Biochemist: The target is an (S)-ureidoglycine aminohydrolase cupin domain-containing protein from Micrococcales.

Target sequence: MSYRLWAREDLRTGIWEVTPGEFKSTRPGYDEICQILSGSGTITEPDGSSFEIGPGTLFVTPAGWEGHWTIRETVRKMWVVKNVPADAEQ

Starting nanobody: QVQLVETGGGLVQAGGSLRLSCVASGGITSNYWMGWFRQAPGKERDFVAGIILSSGSTYYQDSVKGRFTISRDNAKNTVYLQMNSLKPEDTAVYYCKANEIPRDSSRYPLPVWGRGTLVTVSS

A model of the two together, with the target as the first chain:
């Protein structure tokens, strides 16, 4: 579940929440700054490397990023999304 | 202690196909990522393809998308790499890797590597 708190042109921020489970996540055309507010889990990147997420964890998923989320306890996340400008569109 | 054995390497002409197998033993579970890396002479070991054993989600380096397919057989604890449309630049030693996905922040599992299998693609 995701809900937006604020937005302008190419920038938006909000809150996201997910119950335990696993899923693949991607970032088509945008960067996302993430801070975990509550919960726990593991993010596994395409090459098998991983890092833990929990309250206070701050990380960035740049445009084109892929990763696997394993959620152990319901995660609540604040996010900031910045669209990546395409040079051909400027 | 997880152990990995790769098979299926060999010599093949450009445009040909090979299928690599990686058999895991010693306590592998569905809570693992498994995948393939390759190392050409004088180069660093590069990611090729990966799979999450629990979900079957797959990941590929861009240069192999559409040509290589990773798959799993959890009943046999085996991961496969089907390599089609092979090119001379695919020549490398191919290594299987396994990572346990951490279940809590107190654990720091180390990756496990196989010994590698040589793939040579002749022009």
């Amino acid at each position: 579940m995701s809900y937006r708190l604020w937005a302008r042109e190419d920038l938006r921020t909000g809150i996201w929440e997910v119950t335990p489970g696993e899923f693949k996540s991607t970032r088509p055309g945008y960067d996302e700054i993430c801070q975990i507010l509550s919960g726990s889990g593991t993010i596994t990147e395409p090459d098998g490397s991983s890092f833990e997420i929990g309250p206070g964890t701050l990380f960035v998923t740049p445009a084109g990023w892929e990763g696997h989320w394993t959620i152990r306890e319901t995660v609540r996340k604040m996010w900031v999304v910045k669209n990546v400008p395409a040079d051909a569109e400027q | 202690q997880v152990q990995l054995v790769e098979t299926g390497g060999g010599l093949v002409q450009a445009g040909g196909s090979l299928r690599l197998s990686c058999v895991a033993s010693g306590g592998i579970t569905s809570n693992y990522w498994m995948g393939w890396f390759r190392q050409a002479p004088g180069k660093e070991r590069d990611f090729v393809a990966g799979i999450i054993l629990s979900s079957g989600s797959t990941y590929y380096q861009d240069s192999v998308k559409g040509r290589f397919t990773i798959s799993r057989d959890n009943a046999k604890n085996t991961v496969y790499l089907q390599m089609n449309s092979l090119k001379p630049e695919d020549t490398a030693v191919y290594y299987c890797k396994a990572n346990e996905i951490p279940r809590d922040s107190s654990r720091y599992p180390l990756p496990v590597w196989g010994r590698g299998t040589l793939v040579t693609v002749s022009s």

Structural biologist: All structures and binding effects here come from computation rather than measurement.

Biochemist: Numbering each chain sequentially, the first step is Arg103→Trp in the nanobody's CDR3. What happens?

Structural biologist: Arg103 hydrogen-bonds through its backbone to target Arg72. The predicted effect is negative, so the starting design remains the running best. Tryptophan keeps that bond, leaving the loss unexplained.

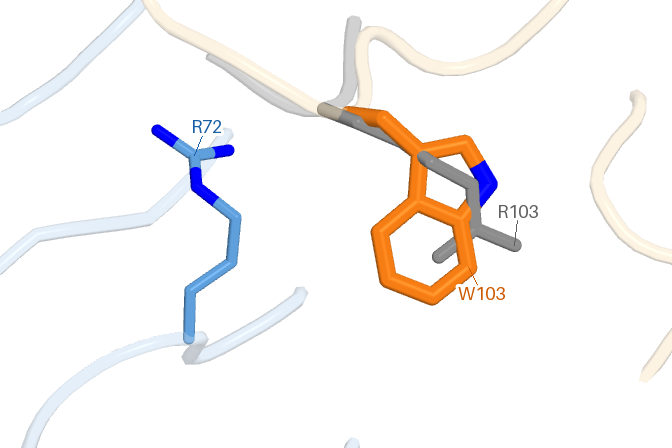
Arg103→Trp beside target Arg72, with the old side chain gray, the new one orange and target residues blue. Here and below, any dashes link polar atoms that lie close in one sampled model; the text counts only contacts that most of the models share.

Biochemist: What about Gly50→Leu in CDR2?

Structural biologist: Gly50 grazes target Pro46. Leucine is expected to hurt badly and is dropped. No reliable binding arrangement emerges, perhaps because there is no room for its side chain.

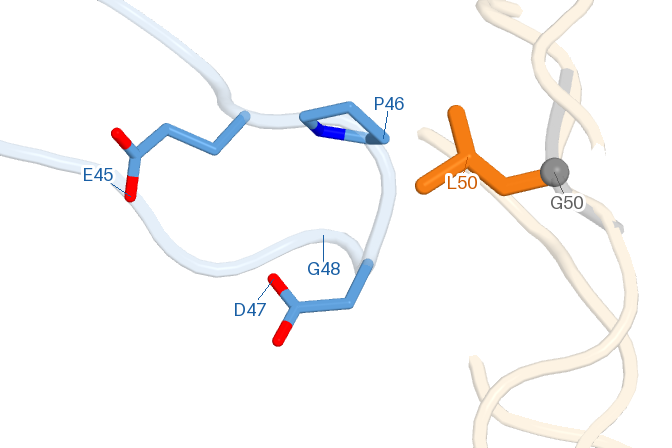
Gly50→Leu overlaid on the earlier pose, near target Pro46 and Asp47.

Biochemist: And Ser55→Thr, in the same loop?

Structural biologist: Ser55 only brushes target Glu22 and His68. The variant is predicted to bind more tightly and becomes the running best. Thr55 rests against Glu22, and nanobody Pro102 gains contact with target Ser50. The added methyl group may fill a small gap.

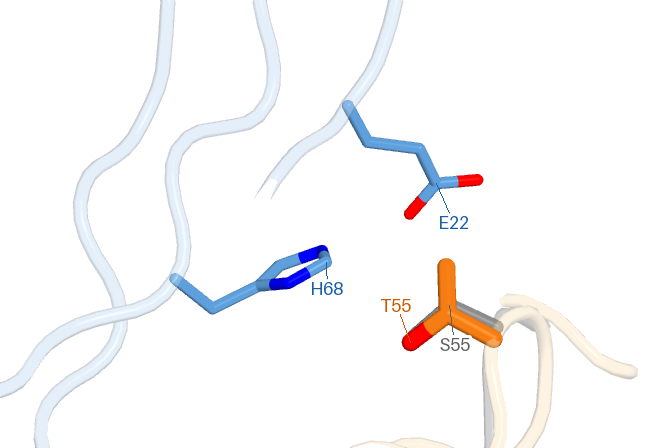
Ser55→Thr with target Glu22 and His68.

Biochemist: How does Trp33→Ser in CDR1 fare?

Structural biologist: Trp33 covers target Thr44, Pro46, Asp47 and Gly48, and hydrogen-bonds to the Pro46 backbone. Serine is predicted to diminish binding sharply, so tryptophan stays. The nanobody's placement becomes uncertain, probably because serine cannot replace a broad ring lying across this target loop.

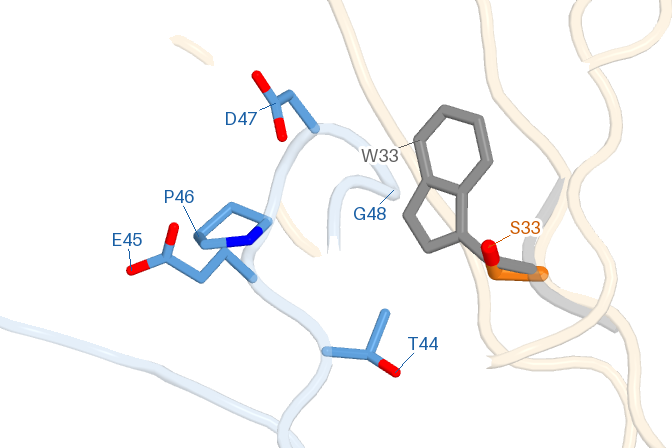
Trp33→Ser overlaid on the earlier pose, with target Thr44 through Gly48.

Biochemist: What does Lys97→Arg do in CDR3?

Structural biologist: Lys97 hydrogen-bonds to the backbone of target Asp47. Predicted binding is essentially unchanged, and lysine stays. Arginine, another long, positive donor, keeps the bond. Nanobody Asn99 trades packing for a hydrogen bond to target Gly48's backbone, while Trp33 loses target Thr44 and Pro102 loses its bond to target Arg72.

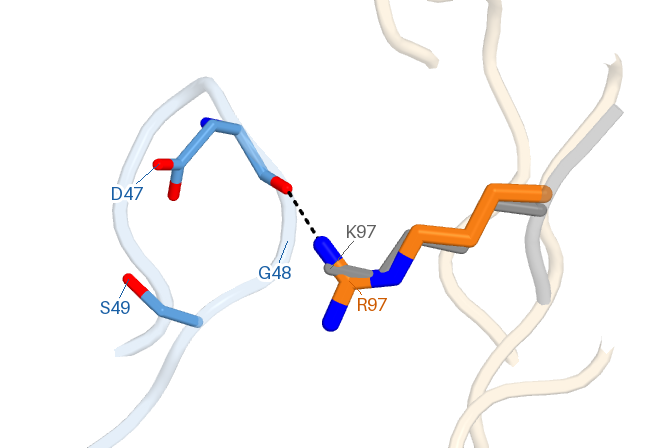
Lys97→Arg with target Asp47, Gly48 and Ser49.

Biochemist: And Tyr59→Asp in CDR2?

Structural biologist: Tyr59 lies against target Lys24, Pro46, Glu66 and Gly67. The predicted effect is strongly negative, and the mutation is discarded. The complex cannot be modelled confidently. Aspartate removes the aromatic surface and may also repel Glu66.

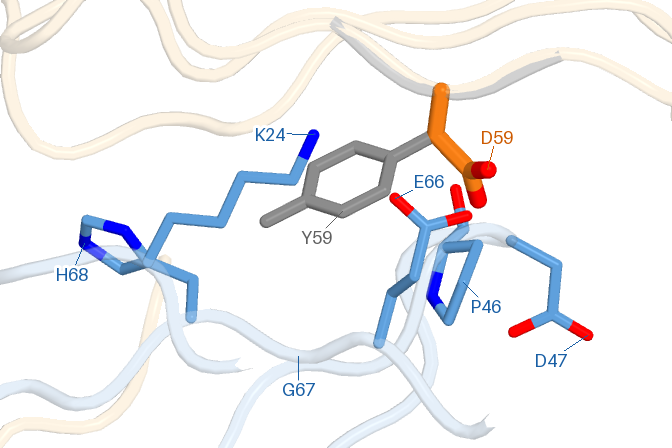
Tyr59→Asp overlaid on the earlier pose, near target Lys24, Pro46 and Glu66.

Biochemist: What comes of Ile52→Thr, also in CDR2?

Structural biologist: Ile52 sits against target His68. The variant is predicted to bind far more weakly, so isoleucine stays. Threonine still reaches His68, so the contacts alone don't explain this, though its smaller nonpolar surface may matter.

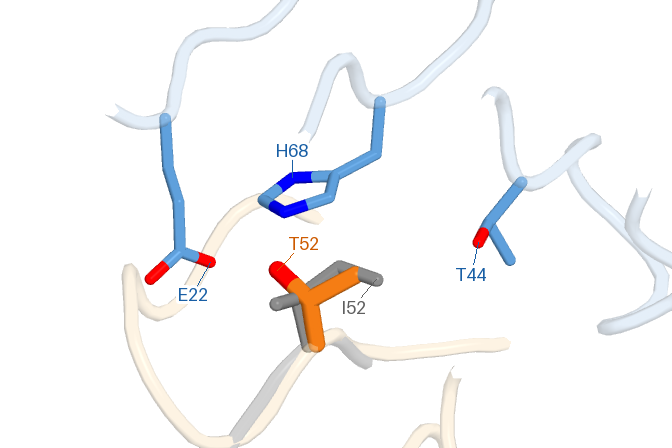
Ile52→Thr with target Glu22, Thr44 and His68.

Biochemist: How about Asp104→Ser in CDR3?

Structural biologist: Asp104 lightly touches target Glu52 and Arg72. Serine is expected to help and joins Thr55 in the running best. Its contacts are just as faint, and nanobody Pro102 loses target Ser50. Removing a negative charge near Glu52 may relieve repulsion.

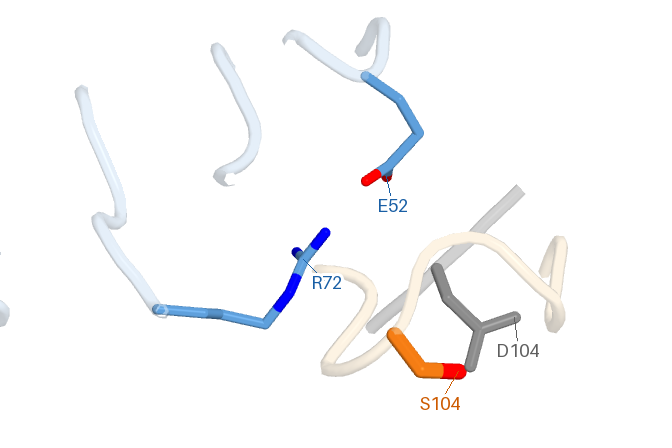
Asp104→Ser with target Glu52 and Arg72.

Biochemist: What happens with Lys97→Leu?

Structural biologist: Lysine donates its hydrogen bond to target Asp47's backbone. Leucine is predicted to diminish binding greatly and is rejected. No dependable pose appears. Since arginine is tolerated, this position probably needs a donor, a positive charge or both.

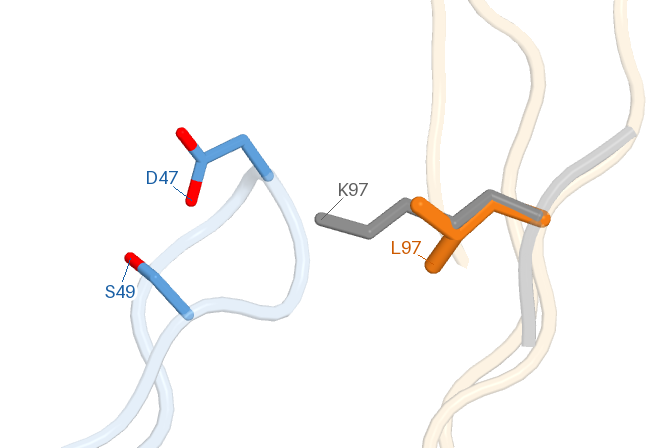
Lys97→Leu overlaid on the earlier pose, with target Asp47 and Ser49.

Biochemist: And Ser54→Phe in CDR2?

Structural biologist: Ser54 hydrogen-bonds to target Glu22. This step is expected to hurt, so serine stays. Phenylalanine leans on Glu22 without that bond, and nanobody Thr55 loses its Glu22 contact. A hydroxyl likely suits the carboxylate better than a bulky ring does.

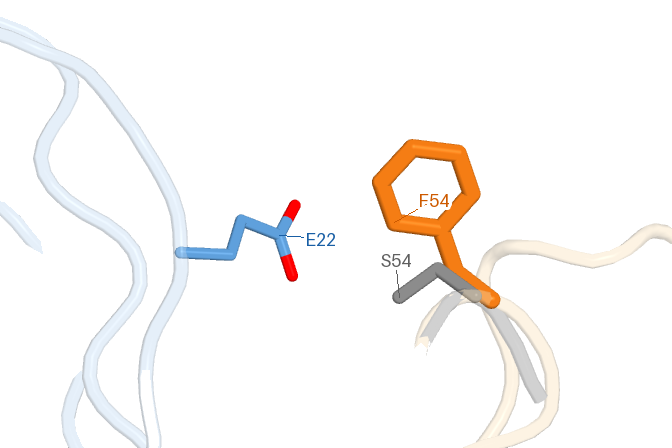
Ser54→Phe with target Glu22.

Biochemist: What does Ile52→Thr do now that the nanobody carries Ser104?

Structural biologist: Ile52 still contacts target His68. The predicted effect is again strongly negative, and the running best stands. This time the nanobody has no clear placement, again suggesting that threonine is too small or polar here.

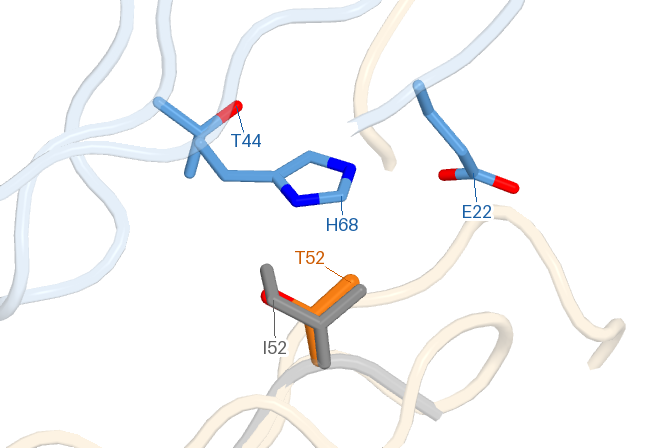
Ile52→Thr overlaid on the earlier pose, with target Glu22, Thr44 and His68.

Biochemist: How does Asn99→Ile in CDR3 turn out?

Structural biologist: Asn99 rests on target Gly48. The predicted effect is about neutral, and asparagine is retained. Isoleucine makes the same contact, suggesting that the amide is dispensable.

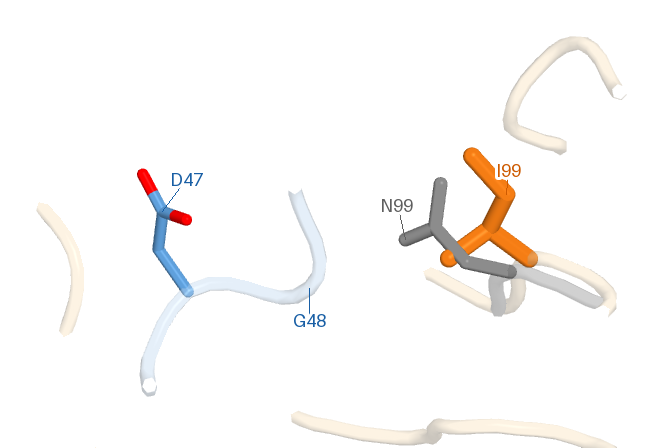
Asn99→Ile with target Asp47 and Gly48.

Biochemist: And Ser104→Ile?

Structural biologist: Ser104 skims target Glu52 and Arg72. With isoleucine, the nanobody is predicted to bind much more weakly, so serine stays. Ile104 makes no consistent target contact. Avoiding negative charge is apparently not enough, and the loop may also need something small or polar here.

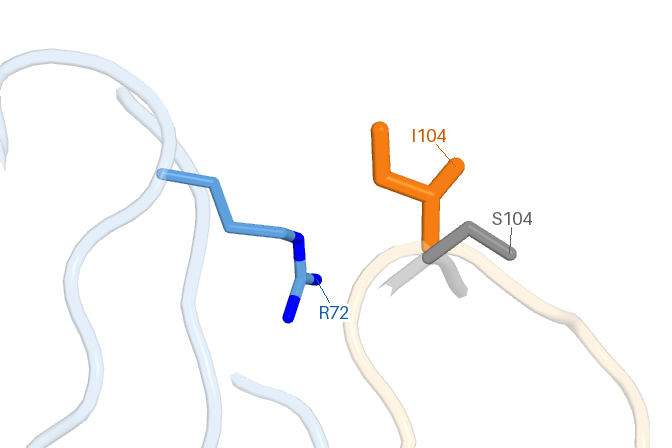
Ser104→Ile with target Arg72.

Biochemist: What about nearby Pro102→Ser?

Structural biologist: Pro102 nestles against target Thr42 and hydrogen-bonds to it through its own backbone. Serine is expected to hurt severely and is dropped. The bound arrangement becomes uncertain. Proline's ring probably both supplies packing and holds CDR3 in shape.

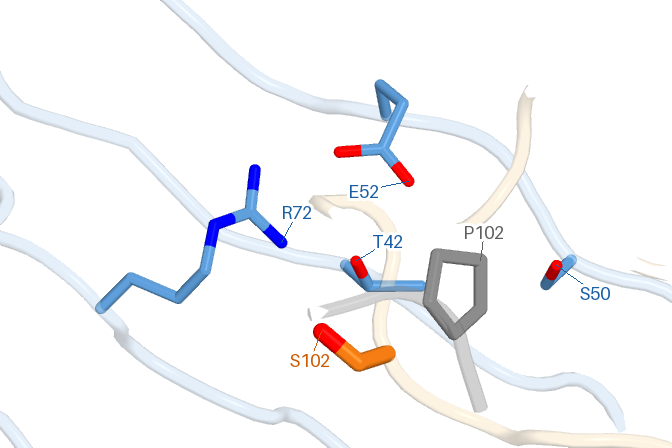
Pro102→Ser overlaid on the earlier pose, with target Thr42, Ser50, Glu52 and Arg72.

Biochemist: What does Tyr108→Arg do in CDR3?

Structural biologist: Tyr108 has no lasting contact with the target. Arginine is predicted to boost binding and enters the running best. It has no lasting contact either, so direct interactions don't explain the gain. Longer-range attraction to this acidic target surface is one possibility.

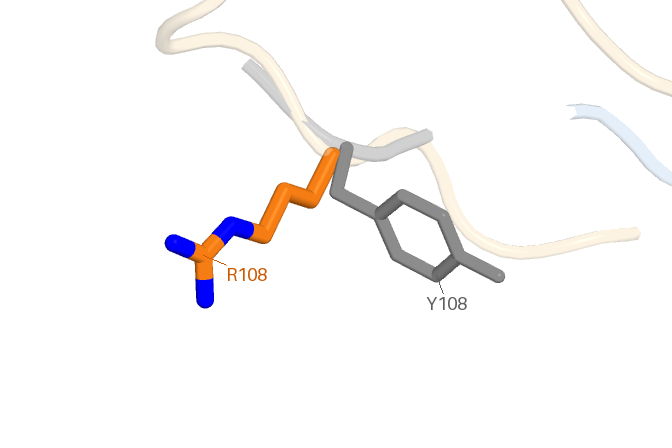
Tyr108→Arg, with no target residue close enough to draw.

Biochemist: And Ile52→Tyr?

Structural biologist: Isoleucine is still against target His68. Tyrosine is predicted to diminish binding steeply and is not kept. No convincing pose results, possibly because the ring is too large for the space.

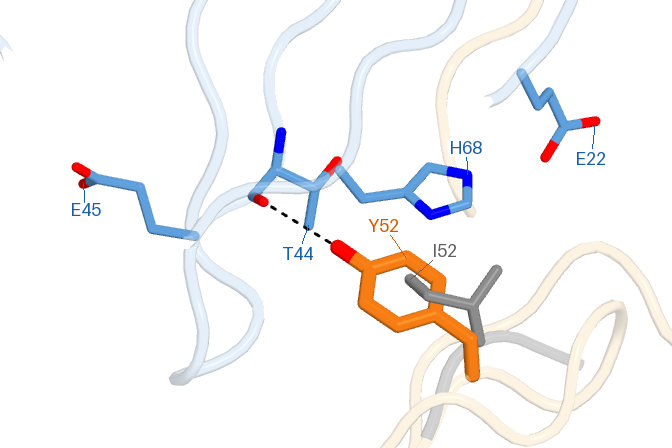
Ile52→Tyr with target Glu22, Thr44, Glu45 and His68.

Biochemist: How does Tyr59→Asp fare in the current running best?

Structural biologist: Tyr59 contacts target Lys24, Pro46, Glu66 and Gly67, and now also hydrogen-bonds to the His68 backbone. Once more, aspartate is expected to hurt greatly, so tyrosine stays. Placement is again unreliable, probably for want of the ring's broad contact.

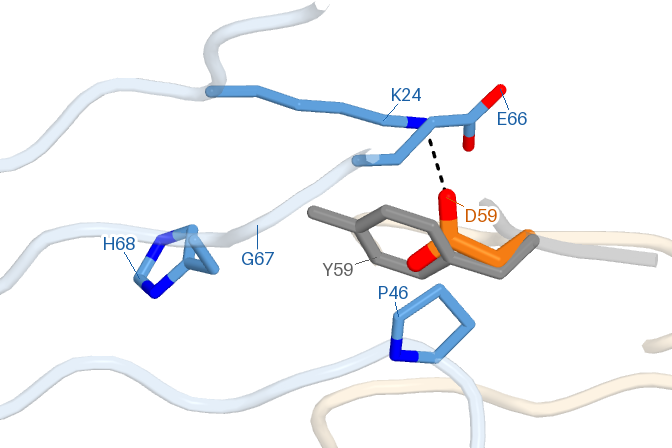
Tyr59→Asp with target Lys24, Pro46, Glu66, Gly67 and His68.

Biochemist: What about Ile52→Gln?

Structural biologist: Ile52 leans on target His68 as before. The variant is predicted to bind more weakly and is set aside. Glutamine keeps that contact, while nanobody Thr55 gains target His68 and nanobody Ile101 gains target Thr44, so the contacts don't explain the decline. Its flexibility may let it fit better than threonine or tyrosine without matching isoleucine's nonpolar shape.

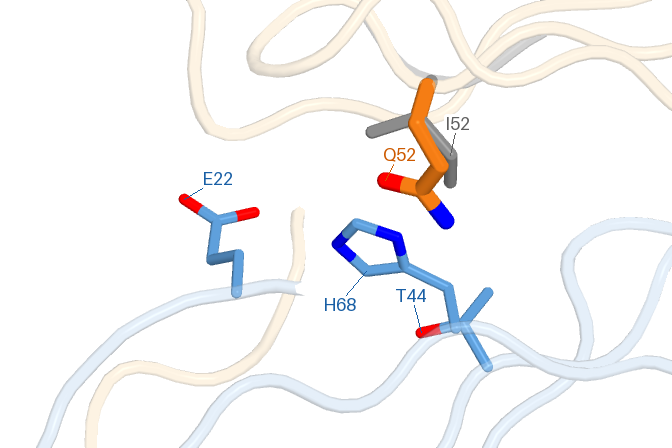
Ile52→Gln with target Glu22, Thr44 and His68.

Biochemist: Which design is best overall?

Structural biologist: The one carrying Ser55→Thr, Asp104→Ser and Tyr108→Arg. It is predicted to bind far more tightly than the starting nanobody, with a confidently modelled interface.

Final sequence: QVQLVETGGGLVQAGGSLRLSCVASGGITSNYWMGWFRQAPGKERDFVAGIILSTGSTYYQDSVKGRFTISRDNAKNTVYLQMNSLKPEDTAVYYCKANEIPRSSSRRPLPVWGRGTLVTVSS

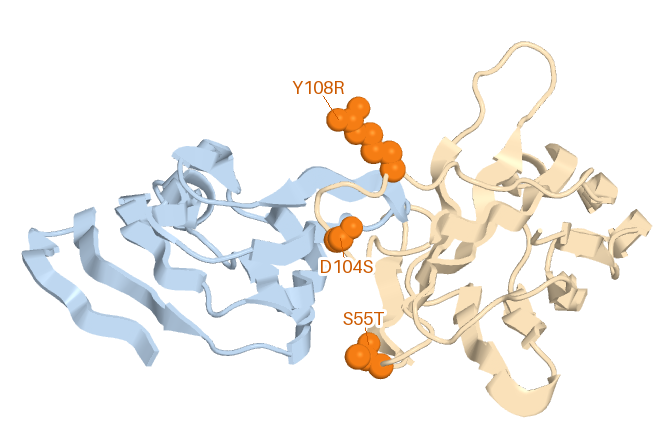
The whole final complex, with the target pale blue, the nanobody pale orange and the side chains that differ from the start as orange spheres.

Biochemist: So what does this target want from a binder?

Structural biologist: The predictions favor surrounding the target's Pro46 and Asp47 loop with the nanobody's aromatic Trp33 and Tyr59, plus a positive hydrogen-bond donor, lysine or arginine, at position 97. Framework Phe37 and Phe47 also touch that loop, though no step tests them.

Elsewhere on the nanobody, they favor isoleucine at 52 against target His68, serine at 54 and threonine at 55 against target Glu22, and proline at 102 against target Thr42. Positions with little direct contact matter too, with small, neutral serine preferred at 104 and arginine at 103 and 108. Position 99 accepts either asparagine or isoleucine.

The predictions argue against replacing the rings at 33, 59 or 102 with small polar side chains, putting leucine at 97 or aspartate at 104, swapping out Ile52, or adding nonpolar bulk at 50, 54 or 104.